Scientist: The target is the mini-circle protein from Actinomycetota: MFAAPEDDPREGRPGRGERDTLEGYLRAYRQTLELKCAGLDPEGLAARSVAPSTLSLLGLVRHSANVECHWFRRVIEGRDVVDPFASDVDPDADFNGALANPGCVAEAFGAWHAEIDHAEGVLAGIENLGRRVPWRGEELEVRDIVVHLIEEYARHCGHADLLRERVDGRAGQ

The starting minibinder is: MTEEQRAYVEASARRMKLVLEHAARKLEELGEDADPDAVVRVLENAREQIDDALKALEKYLRQ

The predicted pose of the binder on its target:
Amino acid sequence: MFAAPEDDPREGRPGRGERDTLEGYLRAYRQTLELKCAGLDPEGLAARSVAPSTLSLLGLVRHSANVECHWFRRVIEGRDVVDPFASDVDPDADFNGALANPGCVAEAFGAWHAEIDHAEGVLAGIENLGRRVPWRGEELEVRDIVVHLIEEYARHCGHADLLRERVDGRAGQ
Amino acid sequence: MTEEQRAYVEASARRMKLVLEHAARKLEELGEDADPDAVVRVLENAREQIDDALKALEKYLRQ
């Protein structure tokens, strides 16, 4: 395991049932990405350490902030807002803007945590995960969106595992 | 103010500028004959993003 048991925030899995199960996995993966970034300086966080990929840990944090905003503010709430790290001119701004400096690091984590806090509030206000929302001319249930977010985070946590290992040799889930 | 705090404040300001620019563009697209409800929705969306960003900034600076 990446963290020793006493340092691992993921051990308090919620109770049973659909909502607790889905929210528990989503929370665990958010915490996993946080753990994979822990203890690195800005250079390590911004490192594109798995050539030829342009992925970096900091880029994944910025990307995750966009993903949280997209699904919770824009899709579930139907709000016309801008994603934290979007650009009208650069479709890869979340990764290309992940620079090795303290301001970029602080902004990325601050925005990501703020979007998580908002997303948790949105989800808490939904009584039935079967509630449908419009998306691309169809309807999605909120549970579908939560599962998609779990999938999104799981895939990127796998990327983070390799990125982190290349930065400083630390490995594990 | 530490170097890290200054960097965070500057980054937060850049983020809020983007939110304000987005709202301005949406108001311009609506034009002078816009439905009042559409104008209110643009302003409410911007207010929410700004409020969330300010809460995060204040929380950070209180550390």
């Amino acid at each position: 395991m990446f963290a020793a048991p006493e340092d691992d925030p993921r051990e308090g899995r919620p109770g049973r049932g659909e909502r607790d199960t889905l929210e528990g996995y989503l929370r665990a993966y958010r915490q996993t990405l946080e753990l994979k970034c822990a203890g690195l300086d800005p250079e390590g966080l911004a490192a594109r350490s798995v050539a030829p990929s342009t992925l970096s840990l900091l880029g994944l944090v910025r990307h995750s902030a966009n993903v949280e905003c997209h699904w919770f503010r824009r899709v579930i709430e139907g709000r016309d807002v801008v994603d934290p790290f979007a650009s009208d001119v650069d479709p890869d701004a979340d990764f290309n803007g992940a620079l090795a400096n303290p301001g970029c690091v602080a902004e990325a984590f601050g925005a990501w945590h703020a979007e998580i806090d908002h997303a948790e509030g949105v989800l808490a206000g939904i009584e039935n995960l079967g509630r449908r929302v419009p998306w691309r001319g169809e309807e999605l249930e909120v549970r579908d969106i939560v599962v998609h977010l779990i999938e999104e985070y799981a895939r990127h946590c796998g990327h983070a595992d390799l990125l982190r290992e290349r930065v400083d040799g630390r490995a594990g889930q | 103010m530490t170097e890290e705090q200054r960097a965070y404040v500057e980054a937060s300001a850049r983020r809020m500028k983007l939110v304000l620019e987005h709202a301005a563009r949406k108001l311009e697209e609506l034009g002078e004959d816009a439905d009042p409800d559409a104008v209110v929705r643009v302003l409410e969306n911007a207010r929410e993003q700004i409020d969330d960003a300010l809460k995060a900034l204040e929380k950070y600076l209180r550390q």

Colleague: All structures and effects on binding here are computed, not measured.

Scientist: The first round is R15→E. The binder's R15 rests against target P84. What does reversing its charge do?

Colleague: Predicted affinity decreases, and no reliable pose emerges. Glutamate may be repelled by the target's nearby D83 and E107.

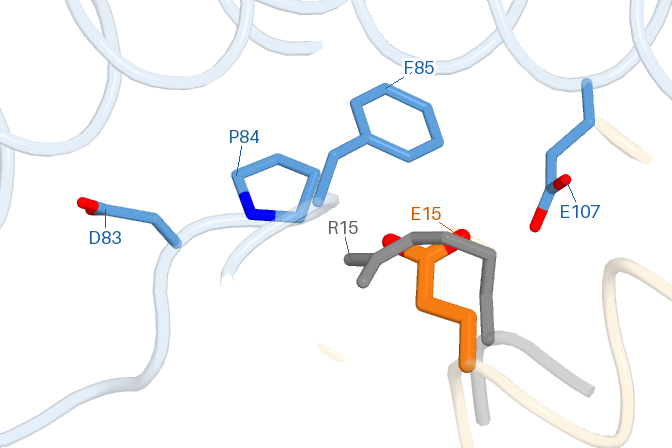
R15→E near target D83, P84 and E107, with the old side chain gray, the new one orange and target residues blue. These views use one predicted model apiece and draw its polar contacts as dashes; the text goes by what most predictions agree on, which may be fewer bonds.

Scientist: And Q49→W? The glutamine lies against target V81 and hydrogen-bonds to the backbone of V82.

Colleague: It is predicted to be deleterious, leaving the binder's placement uncertain. The bulky ring probably cannot reproduce that bond.

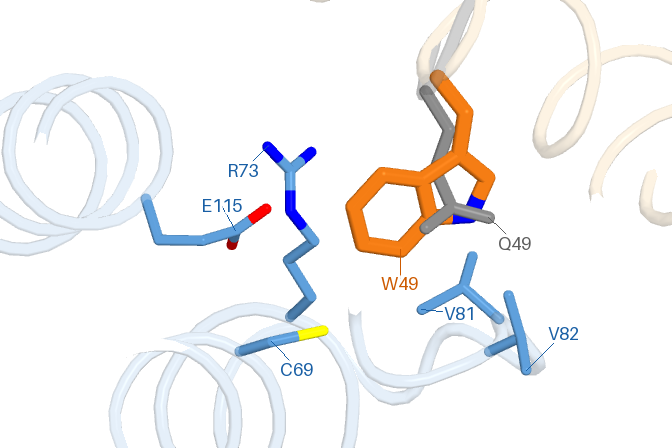
Q49→W overlaid on the earlier pose, near target R73, V81 and V82.

Scientist: What about A7→N, where alanine grazes target P102 and G103?

Colleague: It is predicted to be neutral and is not kept. Asparagine only brushes target N101 and G103, suggesting a peripheral position, though binder Y60 now meets target A106.

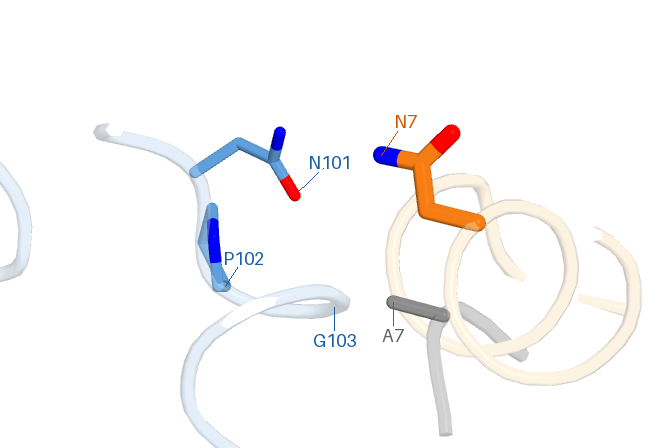
A7→N beside target N101, P102 and G103.

Scientist: Next is Y8→F/R25→K/Q49→D. Tyrosine touches target A106, arginine pairs with target D88, and glutamine holds target V81 and V82.

Colleague: A predicted loss, with no dependable pose. The three changes cannot be judged separately.

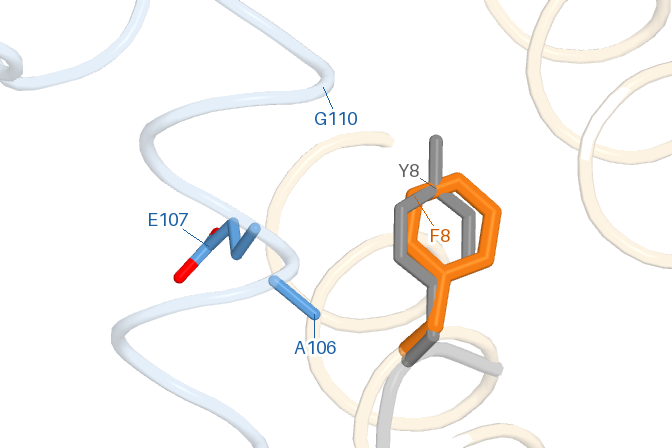
Y8→F overlaid on the earlier pose, near target A106, E107 and G110.

Scientist: How does R15→W fare, replacing the arginine against target P84?

Colleague: The modelled interaction gets weaker, and the pose is uncertain. Together with the glutamate result, this suggests the site prefers a flexible, positive side chain.

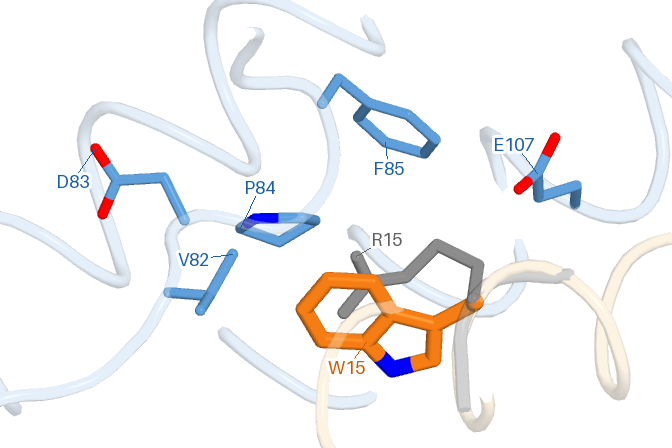
R15→W near target D83, P84, F85 and E107.

Scientist: Still on the starting design, A11→G removes a first-helix methyl group that presses on target E107.

Colleague: Predicted affinity increases greatly, making this the best design so far. Glycine hardly touches target E107, which now forms a salt bridge with binder R15 and a hydrogen bond with the backbone of binder S12. Binder E4 also reaches target P102. Glycine usually costs helix stability, but here it may let the helix settle closer.

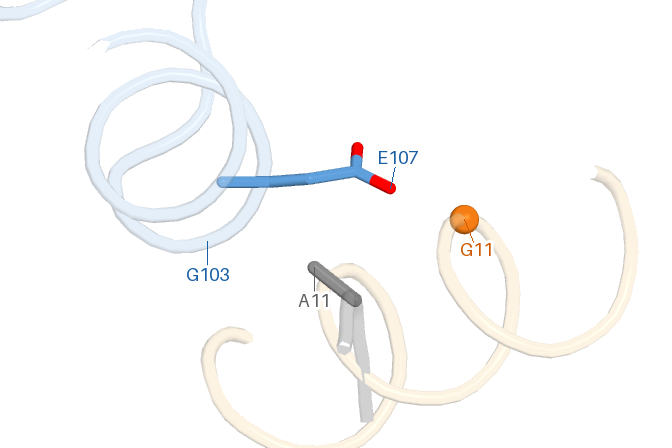
A11→G beside target G103 and E107.

Scientist: With G11 carried forward, what of E4→M/E21→R/Q49→A? E4 touches target P102, E21 sits near the like-charged target D88, and Q49 holds target V81 and V82.

Colleague: The combination is predicted to be damaging. Methionine keeps the proline contact and R21 pairs with target D88, but A49 makes no lasting contact and binder R15 loses target E107. Those losses may outweigh the new salt bridge.

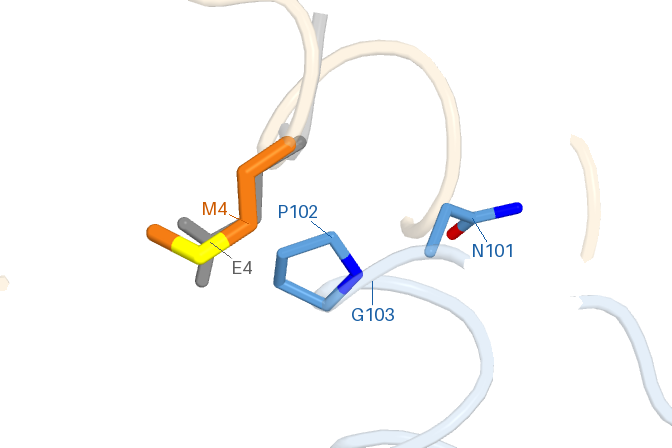
E4→M beside target N101, P102 and G103.

Scientist: And V19→L, where valine just reaches target V82?

Colleague: Predicted affinity decreases. Leucine packs against that residue, while binder R15 trades target F85 and E107 for the backbone of V82 and D83, and binder S12 loses its bond. The extra bulk may nudge the helix.

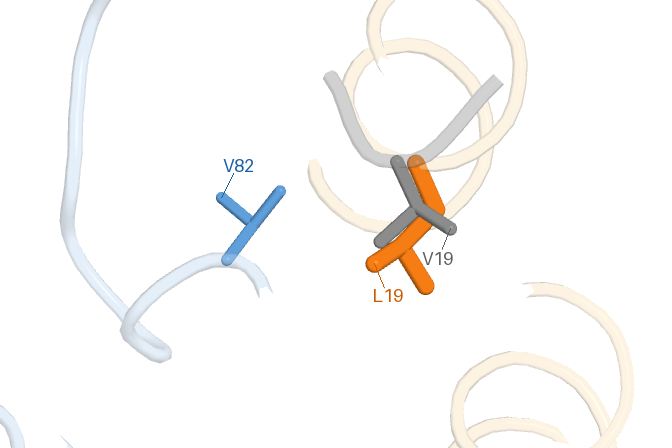
V19→L beside target V82.

Scientist: L18→Q replaces a leucine that skims target V82, A86, S87 and D88. What happens?

Colleague: A predicted gain, so Q18 joins the best design so far. It packs against target V82 and hydrogen-bonds to the backbone of A86, and binder N45 bonds to target R79. An amide probably suits the loop's exposed backbone. Binder R15 and S12 rearrange as in the previous round, so that rearrangement alone cannot explain the loss there.

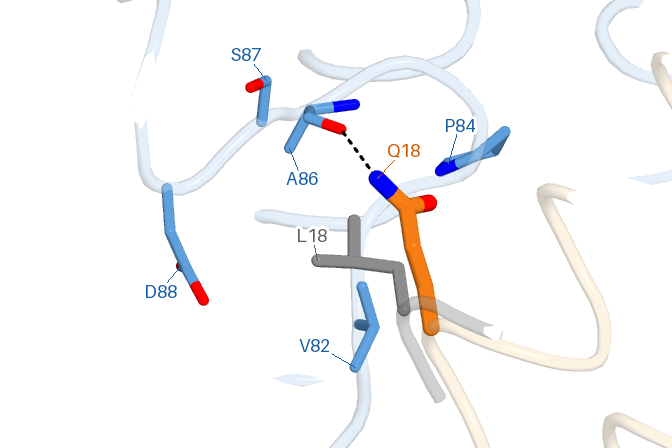
L18→Q near target V82, A86, S87 and D88.

Scientist: What about K26→Y? The lysine lies along target D80 and forms a salt bridge with it.

Colleague: The modelled interaction gets weaker. Tyrosine keeps the packing but not the salt bridge, which suggests the charge matters.

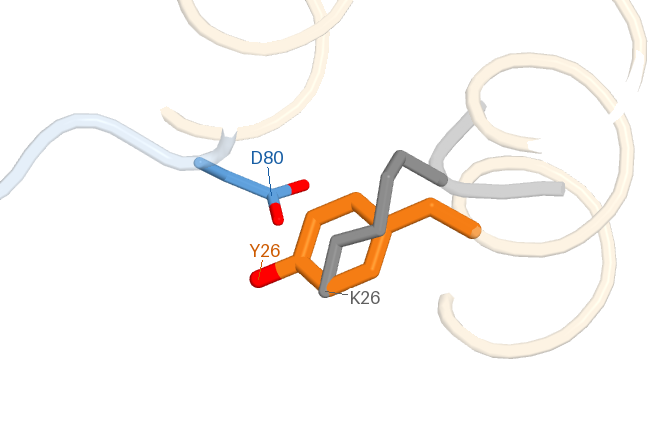
K26→Y beside target D80.

Scientist: V40→I/E48→D/A53→I alters the second helix. Only E48 has a steady target contact, a salt bridge with R79.

Colleague: This is predicted to be beneficial, and all three changes carry forward. D48 keeps the bridge, and neither isoleucine steadily touches the target. Binder S12 regains its bond to target E107, while binder R15 releases the loop backbone. Altered packing within the binder could contribute, but no single change can be credited.

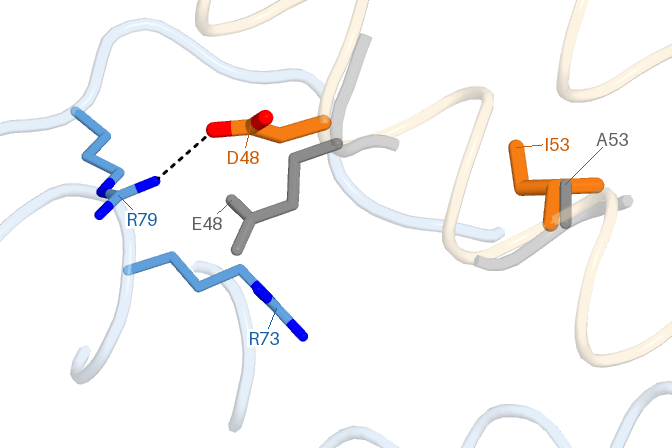
E48→D/A53→I with target R73 and R79.

Scientist: Then S12→R, at the serine whose backbone bonds to target E107?

Colleague: A large predicted loss. Arginine forms a salt bridge with that glutamate, but binder Q49 loses its bond to the backbone of target V82. Accommodating the long side chain may disturb the fit elsewhere.

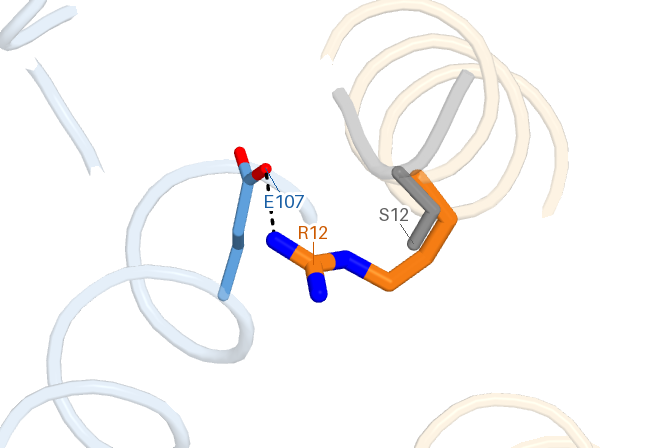
S12→R beside target E107.

Scientist: How about R15→Y/R25→K/N45→E? The old residues contact target P84, D88 and V81, respectively.

Colleague: It is predicted to be deleterious. Tyrosine lies along target V82 to P84 and bonds to the backbone, but K25 loses the salt bridge and E45 makes only glancing contact. Binder D48 and S12 also lose their partners. The scattered losses probably outweigh the added packing.

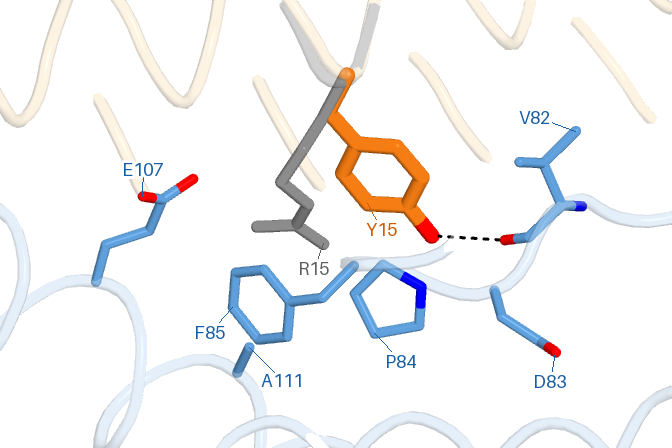
R15→Y near target V82, D83, P84 and E107.

Scientist: Next comes A7→T/Q49→R/Y60→F. Alanine brushes target N101, G103 and C104, glutamine holds target V81 and V82, and tyrosine touches target A106.

Colleague: Predicted affinity decreases. T7 hydrogen-bonds to target N101 and G103, and F60 keeps its contact. R49 leaves the loop to pair with target E115, close to the positive target R73. That repulsion and the lost backbone bond are plausible causes, though neither is isolated.

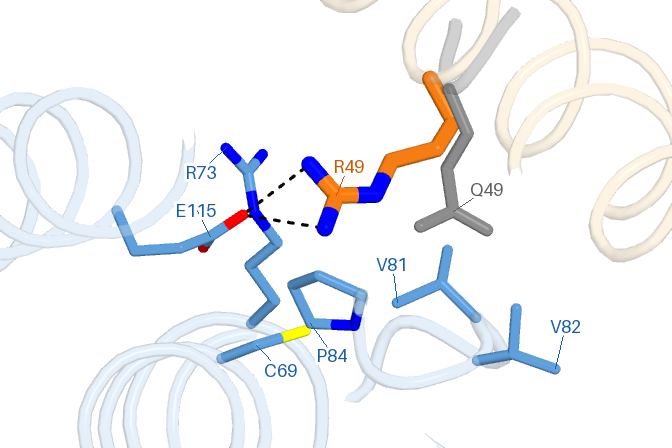
Q49→R near target R73, V81, V82 and E115.

Scientist: And E4→Q/R15→Y/Q18→R? These positions touch target P102, P84 and the backbone of A86, respectively.

Colleague: The modelled interaction gets much weaker. All three keep their partners, and R18 adds bonds to the backbone of target D83 and P84. Binder S12 loses its bond to target E107, but the contacts do not explain so large a drop.

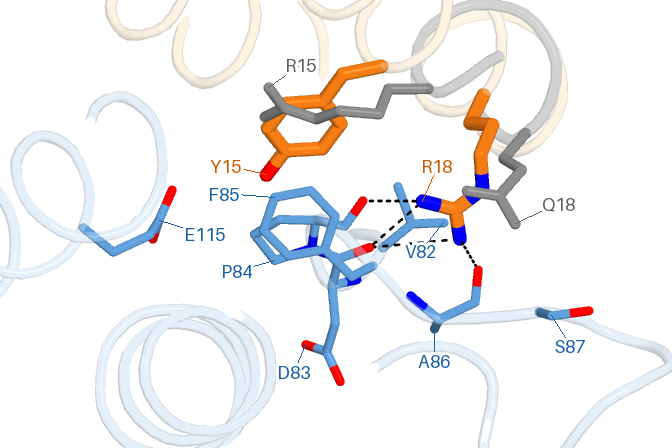
R15→Y/Q18→R near target V82, D83, P84 and A86.

Scientist: What does Q49→Y do, in place of the glutamine on target V81 and V82?

Colleague: It is predicted to be damaging. Tyrosine packs among target C69, R73, V81 and E115, hydrogen-bonding to E115, but the bond to V82 is gone. The binder shifts, and its E4, Y8 and S12 lose contacts, so the ring seems to fit at the first helix's expense.

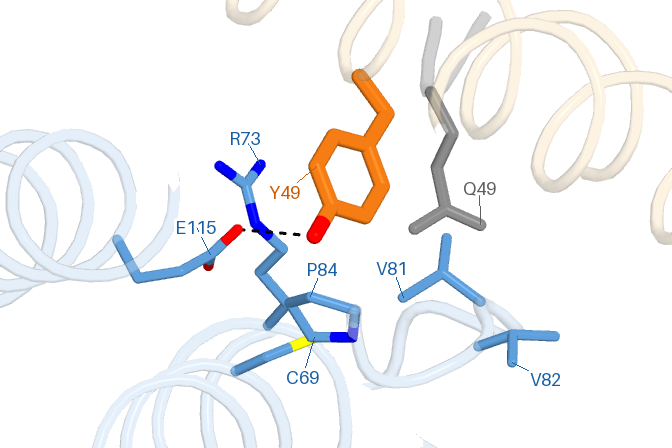
Q49→Y among target C69, R73, V81 and E115.

Scientist: And G11→R/H22→R/R25→K? Glycine grazes target E107, histidine bonds to target D80 and touches V82, and arginine pairs with target D88.

Colleague: Predicted affinity decreases sharply, with no trustworthy pose. Crowding at binder position 11 would fit the earlier preference for glycine, but the other changes may contribute.

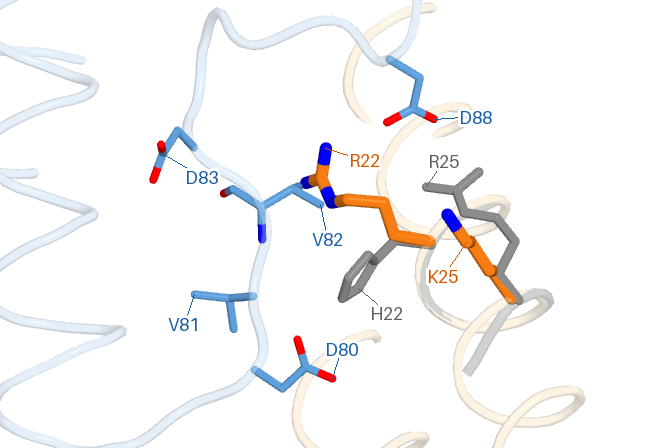
H22→R/R25→K overlaid on the earlier pose, near target D80, V82 and D88.

Scientist: Which design is best overall?

Colleague: The one carrying A11→G/L18→Q/V40→I/E48→D/A53→I, a large predicted gain over the start, with a confidently modelled interface: MTEEQRAYVEGSARRMKQVLEHAARKLEELGEDADPDAVIRVLENARDQIDDILKALEKYLRQ

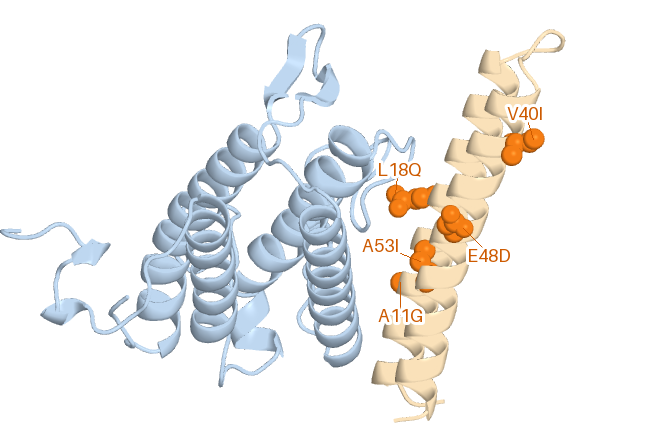
The final complex, with the target pale blue, the binder pale orange and side chains that differ from the start as orange spheres.

Scientist: So what does this target want from a binder?

Colleague: Against the target helix bearing A106 and E107, the predictions favor a close fit: glycine at binder position 11, a small residue such as serine at 12, and aromatic packing from Y8 and Y60.

Along the target loop from R79 to D88, they favor binder glutamines at 18 and 49 to bond with the backbone, valine over leucine at 19, and arginine at 15 against target P84. Polar partners complete the interface: binder H22 and K26 meet target D80, binder R25 meets target D88, and an acid at binder position 48 meets target R79. The evidence for H22 and R25 is less direct, since they change only in combinations.

The predictions argue against replacing binder Q49 or R15, removing the charge at 26, or adding bulk around 11 and 12. Extra contacts often come with a predicted loss when they displace existing ones.